The target is the Transposase IS111A/IS1328/IS1533 N-terminal domain-containing protein from Planctomycetia, possibly a single domain of it.

Target sequence: MEFTMSARSDAACFVGIDLHKDTLTACTIAAKGGEITYRKIACVAREKVREFLANLPRPSVVAIETVGFYRWLWTEAELVVDQVLLADARGA

Starting antibody Fv, with heavy (HC) and light (LC) chains each numbered sequentially: VH: QVQLVQSGAEVKKPGSSVKVSCKASGGTFRNLVISWVRQAPGQGLEWMGRINLLLGYTNYAQKFQGRVTITADESTSTAYMELSSLRSEDTAVYYCASRDFRLDPGLLALPIWGQGTMVTVSS VL: DIQMTQSPSSLSASVGDRVTITCRASQGIVSFLAWYQQKPGKAPKLLIYDASKLHTGVPSRFSGSGSGTDFTFTISSLQPEDIATYYCQQDLSLPRTFGGGTKVEIK

Predicted starting complex, target first:
Amino acid sequence: MEFTMSARSDAACFVGIDLHKDTLTACTIAAKGGEITYRKIACVAREKVREFLANLPRPSVVAIETVGFYRWLWTEAELVVDQVLLADARGA
Amino acid sequence: QVQLVQSGAEVKKPGSSVKVSCKASGGTFRNLVISWVRQAPGQGLEWMGRINLLLGYTNYAQKFQGRVTITADESTSTAYMELSSLRSEDTAVYYCASRDFRLDPGLLALPIWGQGTMVTVSS
Amino acid sequence: DIQMTQSPSSLSASVGDRVTITCRASQGIVSFLAWYQQKPGKAPKLLIYDASKLHTGVPSRFSGSGSGTDFTFTISSLQPEDIATYYCQQDLSLPRTFGGGTKVEIK
Repeated sequence: MEFTMSARSDAACFVGIDLHKDTLTACTIAAKGGEITYRKIACVAREKVREFLANLPRPSVVAIETVGFYRWLWTEAELVVDQVLLADARGA
Repeated sequence: QVQLVQSGAEVKKPGSSVKVSCKASGGTFRNLVISWVRQAPGQGLEWMGRINLLLGYTNYAQKFQGRVTITADESTSTAYMELSSLRSEDTAVYYCASRDFRLDPGLLALPIWGQGTMVTVSS
Repeated sequence: DIQMTQSPSSLSASVGDRVTITCRASQGIVSFLAWYQQKPGKAPKLLIYDASKLHTGVPSRFSGSGSGTDFTFTISSLQPEDIATYYCQQDLSLPRTFGGGTKVEIK
């Protein structure tokens, strides 16, 4: 998986978001200890998406896969997270 | 609708600091993302940093990290940019610019600009 | 940092001419590109965002196209009031970065 730029080195967590038409799946990796958690959220539940992003440990880095219509998710994330990256999932 | 009015021109000596104000009116201050952009005489535009007023988060260009501080005072609807350890190459017009994420959803660019503040750094 | 290379640095054209300015990003920015107009002594004015979307109140003679690394800004019929310097800017990543500008003059 390649990103449009490098993740910031001081991140407390890293989140990869796999975006589909009706849902997204977020994979959160904690910087301390490397714990991995998953969450699935309906794309129409915009307030739940924003709440999830806003409650991430800070500084937070969120990577969004460039599949489908992702600009709405980018715009939501930029309001509430410390860095947003675009990821090309095609090589995966 | 949102208007940004900046403080007046300043003349500074090398090694000193400058603090430029940017007062917002005609909108909701907490909905703003305020960025600072400078332009040296005859030169292009250079992004310095921003403040997200929803959460109070700041981001700085690496070039200015450690020298620039961006703050805001909600009670006066005013953002500030302070640049320390001034050098002659810091001579520029300093702009504040904003977007309102509720009025302009999906817009990441900068639709609203202050009038600019000339800062001259000379011996 | 994403570098934005803008060309030409200046141009002269007659009223009514089609004017084209290009902007190249040092890495892919999808469509996260804006175009600004700046007149002497004034702040920049947003014209186009998301590579091709016209900002509210901007005349339809202005347009933008492109994606990835190569972008084009067009004035379909140059008017006297279009004398200005034009800048592209990427808004994908921080820091935001601008092109070097294109000064447009009337012959």

Every structure and every effect on binding here is a computational prediction, not an experimental measurement.

What happens with phenylalanine in place of HC Leu108?

Result: The mutation is expected to reduce affinity sharply. Leucine in this CDR-H3 position rests against Trp74 on a target helix. The mutant has no reliable pose, but a rigid ring may be too bulky here.

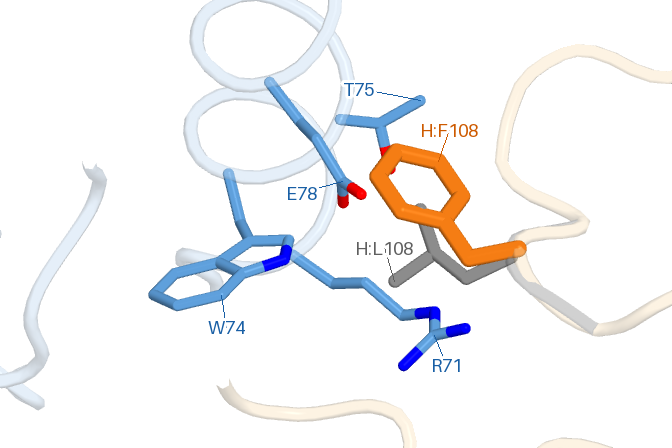
HC Leu108 (old side chain, gray) and phenylalanine (new, orange) beside target Trp74 and Thr75 (blue), with the mutant overlaid on the earlier pose. In every panel, a dashed line is a polar contact in that particular model; the discussion ignores those that don't recur across predictions.

How does threonine fare in place of HC Tyr57?

Result: The predicted effect is negative. This CDR-H2 tyrosine hydrogen-bonds to target Arg58 and lies against both Arg58 and Val80. Threonine keeps a hydroxyl but probably lacks the reach, though its placement is uncertain.

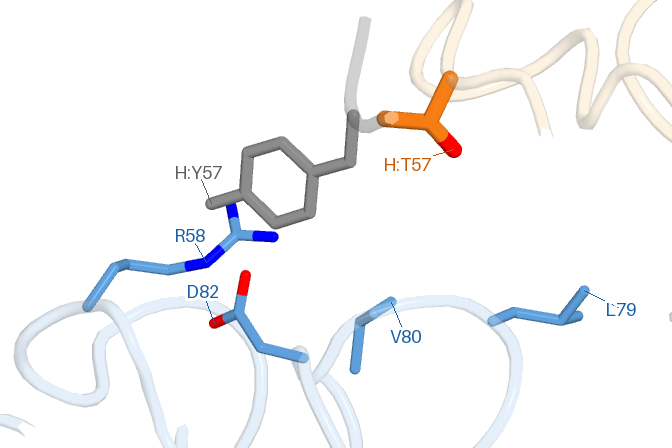
Threonine in place of HC Tyr57, near target Arg58 and Val80.

What about methionine in place of HC Leu55, with threonine in place of LC Leu92?

Result: The mutant underperforms badly in silico. HC Leu55 covers target Val80, while LC Leu92 meets target Thr4, Trp74 and Leu86. Either hydrophobic contact could suffer, and no dependable model separates the two.

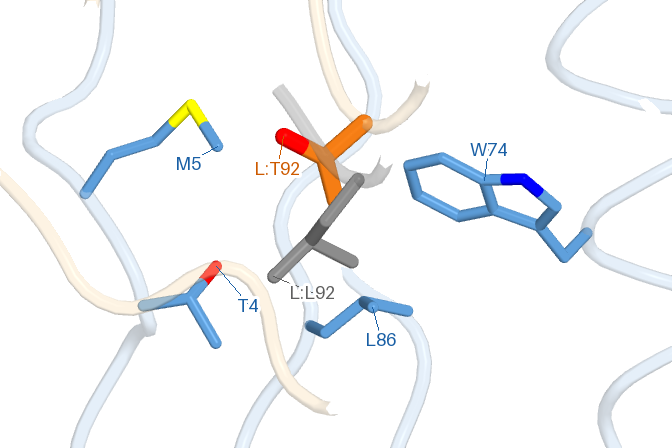
Threonine in place of LC Leu92, near target Thr4, Trp74 and Leu86.

What does serine do in place of HC Gly106?

Result: It is predicted to diminish binding greatly. The glycine backbone hydrogen-bonds to target Arg71. The new arrangement is unresolved, but even a small side chain might crowd the helix or distort the loop.

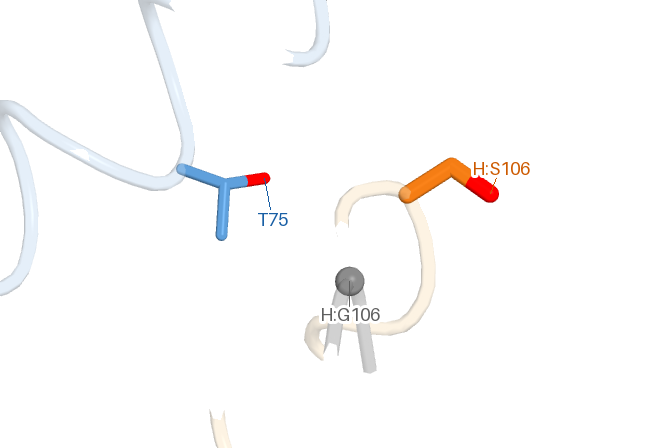
Serine in place of HC Gly106, near target Thr75.

What follows from glutamate in place of HC Pro105 and leucine in place of LC Gln27?

Result: The pair is expected to enhance affinity and becomes the best design so far. Proline had no lasting contact, whereas glutamate forms a salt bridge with target Arg46, despite the like charge of target Glu76 nearby. LC position 27 gives up a faint touch on target Thr4, and LC Leu92 also loses Thr4. The bridge is a plausible cause, although neither mutation is tested alone.

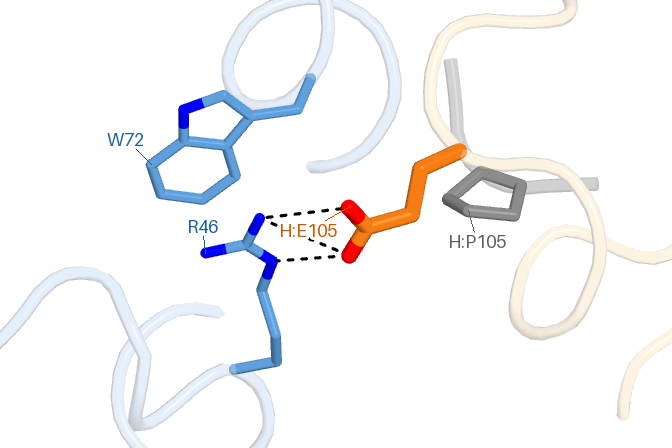
Glutamate in place of HC Pro105, near target Arg46 and Trp72, with the old binder overlaid on the new pose.

On that background, how do leucine in place of HC Phe101 and isoleucine in place of HC Leu107 perform?

Result: They underperform in silico. Phe101 lies against target Arg50 and Leu79, while Leu107 only grazes target Thr75. Losing the ring may cost packing, but the mutant cannot be placed reliably and either change could be responsible.

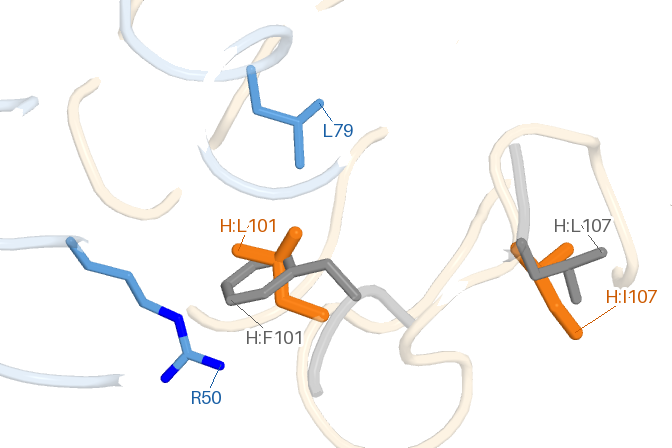
Leucine in place of HC Phe101 and isoleucine in place of HC Leu107, with target Arg50 and Leu79.

What is the effect of methionine in place of LC Val30?

Result: It is predicted to diminish binding. This CDR-L1 valine skims target Thr4, Tyr70 and Leu86, and methionine settles against the strand residue Leu86. That added packing does not explain the loss.

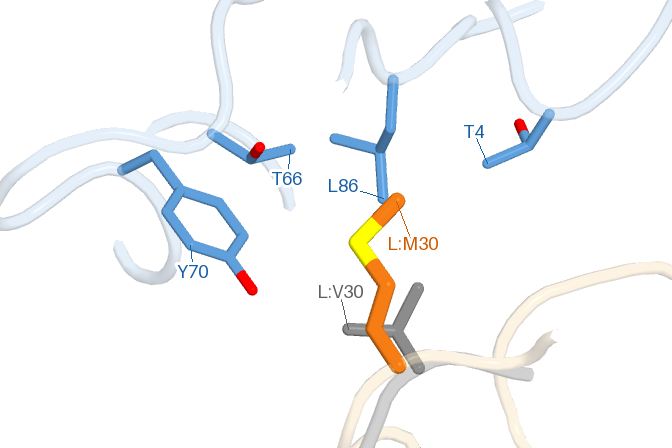
Methionine in place of LC Val30, among target Thr4, Thr66, Tyr70 and Leu86.

And isoleucine in place of HC Asn52, with lysine in place of LC Val30?

Result: The predicted effect is strongly negative, and no clear binding mode emerges. Asn52 hydrogen-bonds to the backbone of target Leu79, which isoleucine's side chain cannot do. Lysine brings charge to a largely nonpolar patch. Either could be costly.

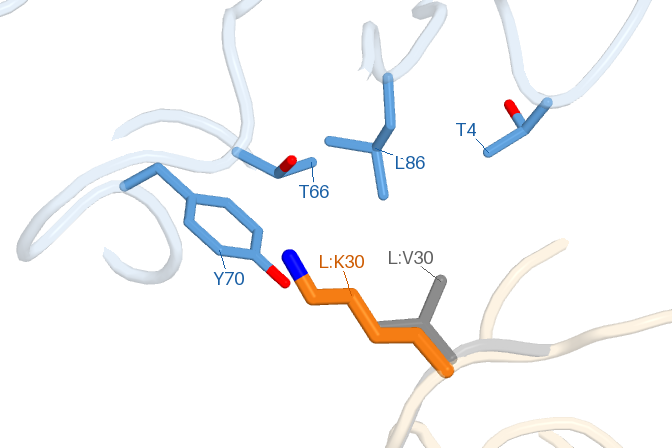
Lysine in place of LC Val30, overlaid on the earlier pose near target Tyr70 and Leu86.

How does glutamine compare in place of LC Asp50?

Result: Affinity is expected to fall steeply. This CDR-L2 aspartate sits against target Arg71 and forms a salt bridge with it. The mutant's geometry is uncertain, but neutral glutamine cannot supply that charge pairing.

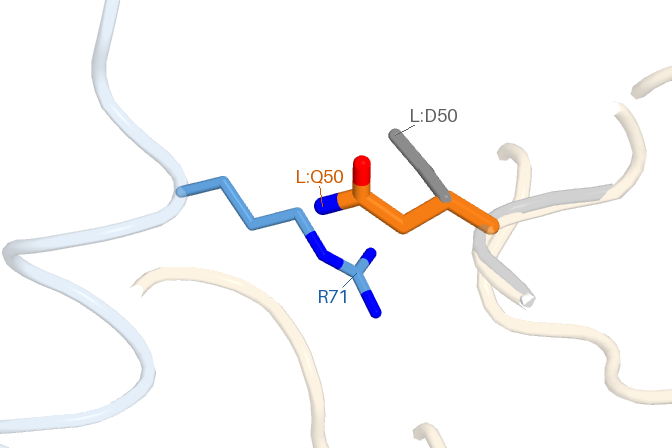
Glutamine in place of LC Asp50, overlaid on the earlier pose beside target Arg71.

What comes of phenylalanine in place of HC Leu107, together with methionine in place of LC Val30?

Result: This mutant outperforms the best design so far in silico and replaces it. Phenylalanine trades a glancing touch on target Thr75 for packing on Arg71, whose flat guanidinium group suits a ring. Methionine meets target Thr66 and Leu86. Since methionine alone was unfavorable, phenylalanine likely drives the gain, perhaps in cooperation with it.

Elsewhere, HC Val33 and HC Leu108 reach target Leu79, and the HC Gly106 backbone bonds to target Thr75. Salt bridges from HC Arg99 to target Glu78 and from HC Arg102 to target Glu47 disappear, as does the packing of LC Asp50 on Arg71.

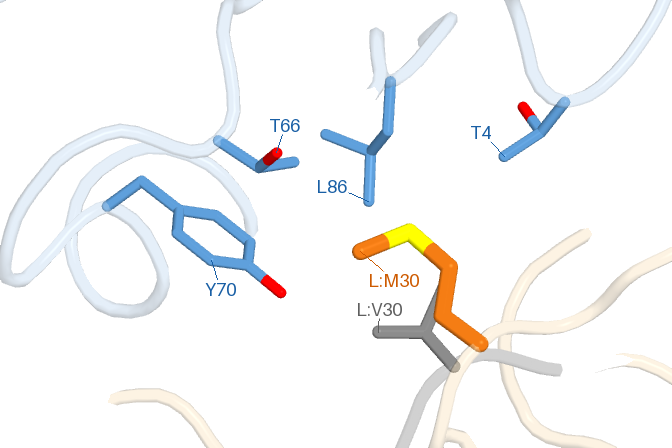
Methionine in place of LC Val30, with target Thr66, Tyr70 and Leu86.

What does glutamine do in place of HC Leu54?

Result: Predicted binding is essentially unchanged, and leucine stays. Its packing against target Arg50 fades to a light touch with glutamine, suggesting that this contact contributes little.

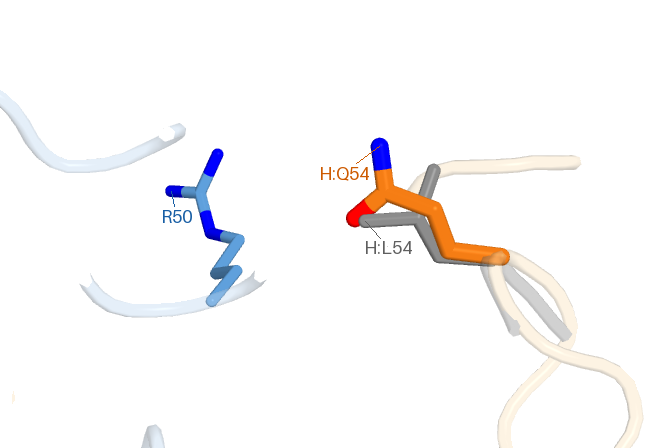
Glutamine in place of HC Leu54, beside target Arg50.

What about glutamate in place of HC Tyr57, with arginine in place of LC Ser93?

Result: The combination is expected to reduce affinity markedly and yields no trustworthy pose. Ser93 has no stable contact at this stage. Glutamate might pair with target Arg58, but like threonine it removes the ring lying on Arg58 and Val80. The arginine's share is unknown.

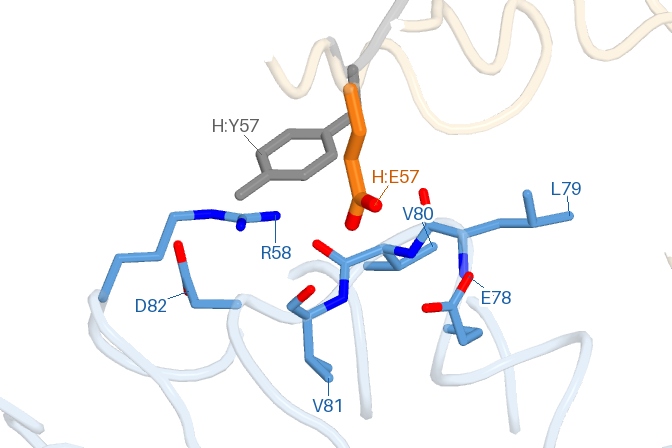
Glutamate in place of HC Tyr57, overlaid on the earlier pose near target Arg58, Val80 and Asp82.

How does isoleucine perform in place of LC Phe32?

Result: It underperforms by a wide margin in silico. The phenylalanine spans target Arg71, Trp74 and Leu86. No firm model results, but a smaller, branched side chain probably cannot cover the same surface.

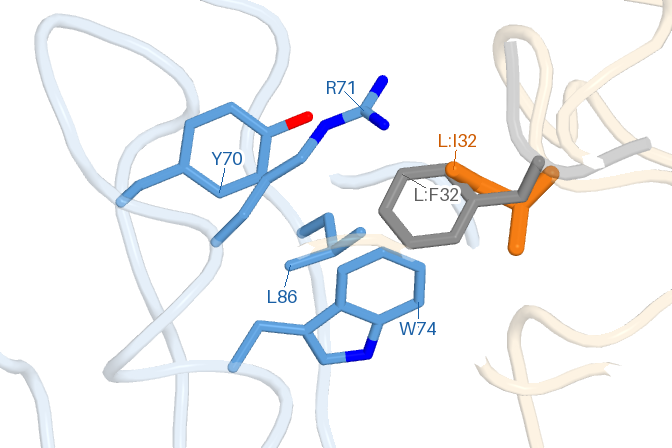
Isoleucine in place of LC Phe32, near target Arg71, Trp74 and Leu86.

What happens with glycine in place of HC Asn52 and glutamine in place of LC Met30?

Result: Together they are predicted to diminish binding severely. Glycine removes the side chain that bonds to and leans on target Leu79, while glutamine makes the partner of target Thr66 and Leu86 polar. Both are plausible costs, and the complex is too uncertain to say more.

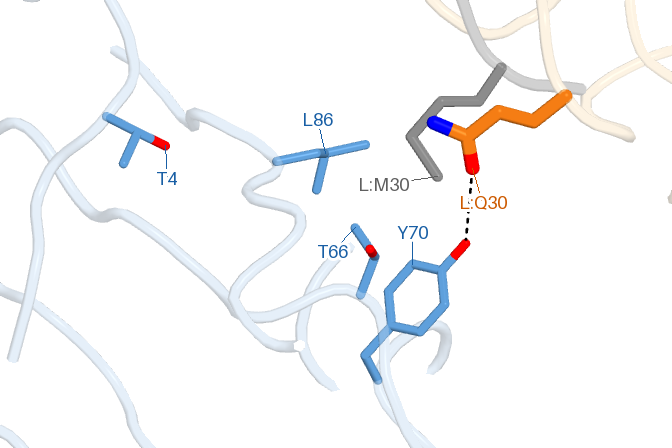
Glutamine in place of LC Met30, near target Thr66 and Leu86.

And tyrosine in place of HC Leu108, with valine in place of LC Asp91?

Result: The predicted effect is heavily negative, with no settled pose. Leu108 now nestles among target Trp74, Thr75 and Leu79, whereas Asp91 only brushes Trp74. As with phenylalanine, a ring may not fit at position 108, though the valine could contribute.

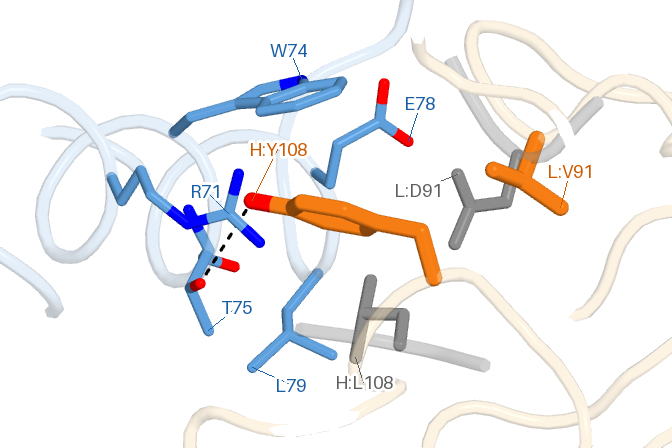
Tyrosine in place of HC Leu108 and valine in place of LC Asp91, near target Trp74, Thr75 and Leu79.

What is the effect of glycine in place of HC Arg50?

Result: A large drop in affinity is expected. This CDR-H2 arginine holds target Glu78 through both a salt bridge and a hydrogen bond to its backbone. Glycine can offer neither, which probably explains the loss, although the mutant's position is unclear.

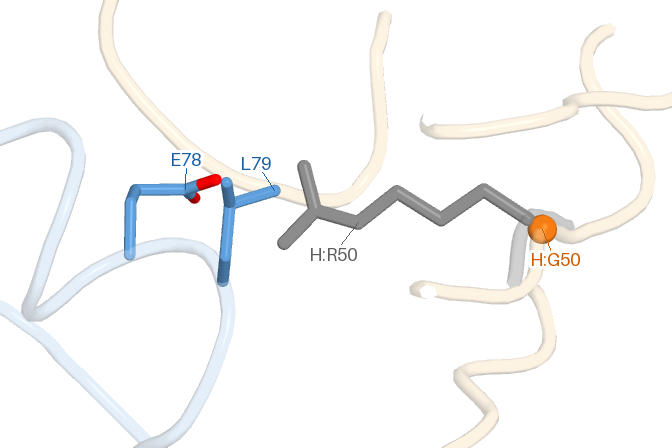
Glycine in place of HC Arg50, overlaid on the earlier pose near target Glu78 and Leu79.

How does isoleucine fare in place of LC Ser93?

Result: It is predicted to boost binding and becomes the best design so far. Serine made no lasting contact, but isoleucine extends from CDR-L3 onto Met5 in a target loop. Pairing these nonpolar side chains plausibly accounts for the gain.

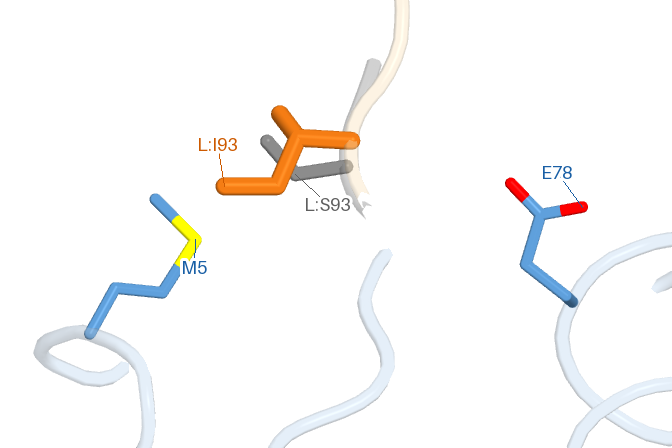
Isoleucine in place of LC Ser93, with target Met5 and Glu78.

What does glycine do in place of HC Glu105?

Result: The mutant underperforms in silico. Glutamate bridges to target Arg46 and rests on Trp72, while glycine merely grazes Arg71. Those contacts apparently outweigh any repulsion from target Glu76.

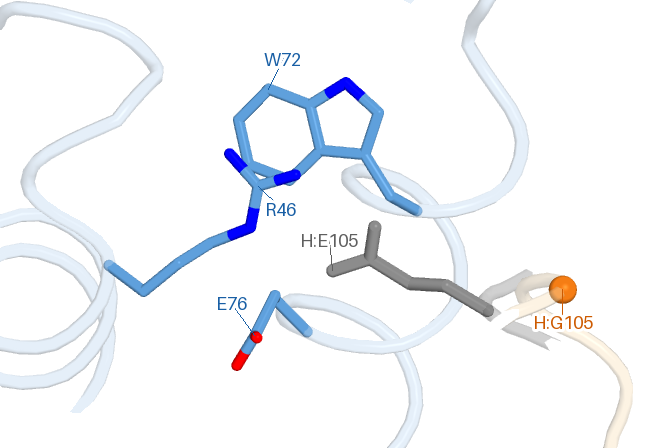
Glycine in place of HC Glu105, near target Arg46, Trp72 and Glu76.

The best design overall carries HC Glu105 and Phe107 with LC Leu27, Met30 and Ile93. It far outperforms the start in silico, and its modelled interface is moderately confident.

Final sequence: VH: QVQLVQSGAEVKKPGSSVKVSCKASGGTFRNLVISWVRQAPGQGLEWMGRINLLLGYTNYAQKFQGRVTITADESTSTAYMELSSLRSEDTAVYYCASRDFRLDEGFLALPIWGQGTMVTVSS VL: DIQMTQSPSSLSASVGDRVTITCRASLGIMSFLAWYQQKPGKAPKLLIYDASKLHTGVPSRFSGSGSGTDFTFTISSLQPEDIATYYCQQDLILPRTFGGGTKVEIK

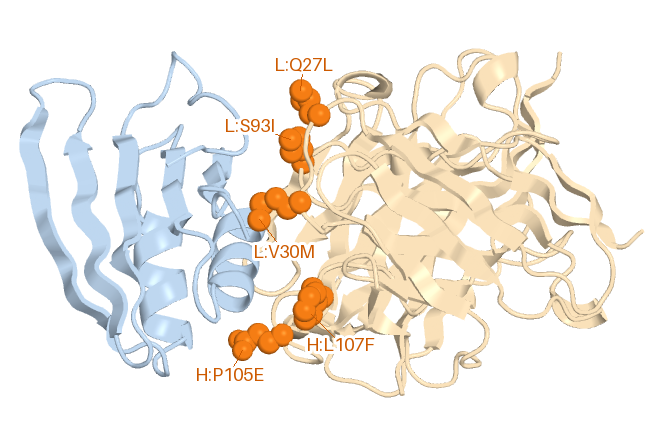
The final complex, with the target pale blue, the binder pale orange and side chains that differ from the start as orange spheres.

The predictions favor a binder that covers the target's helical stretch from Arg71 to Val80 and matches the surrounding charges. That means acids at HC 105 for target Arg46 and at LC 50 for Arg71, and arginine at HC 50 for Glu78, which LC Arg96 also pairs with. Rings suit LC 32, HC 57 and HC 107, and possibly HC 101. Aliphatic side chains suit HC 108, against target Trp74 and Leu79, and LC 93, against Met5.

The models also favor keeping HC Gly106 and, more tentatively, HC Asn52 for their hydrogen bonds. They argue against a ring at HC 108, shrinking the established aromatics or removing the charges at HC 50, HC 105 and LC 50. Extra contact alone, as with LC Met30, does not guarantee better predicted binding.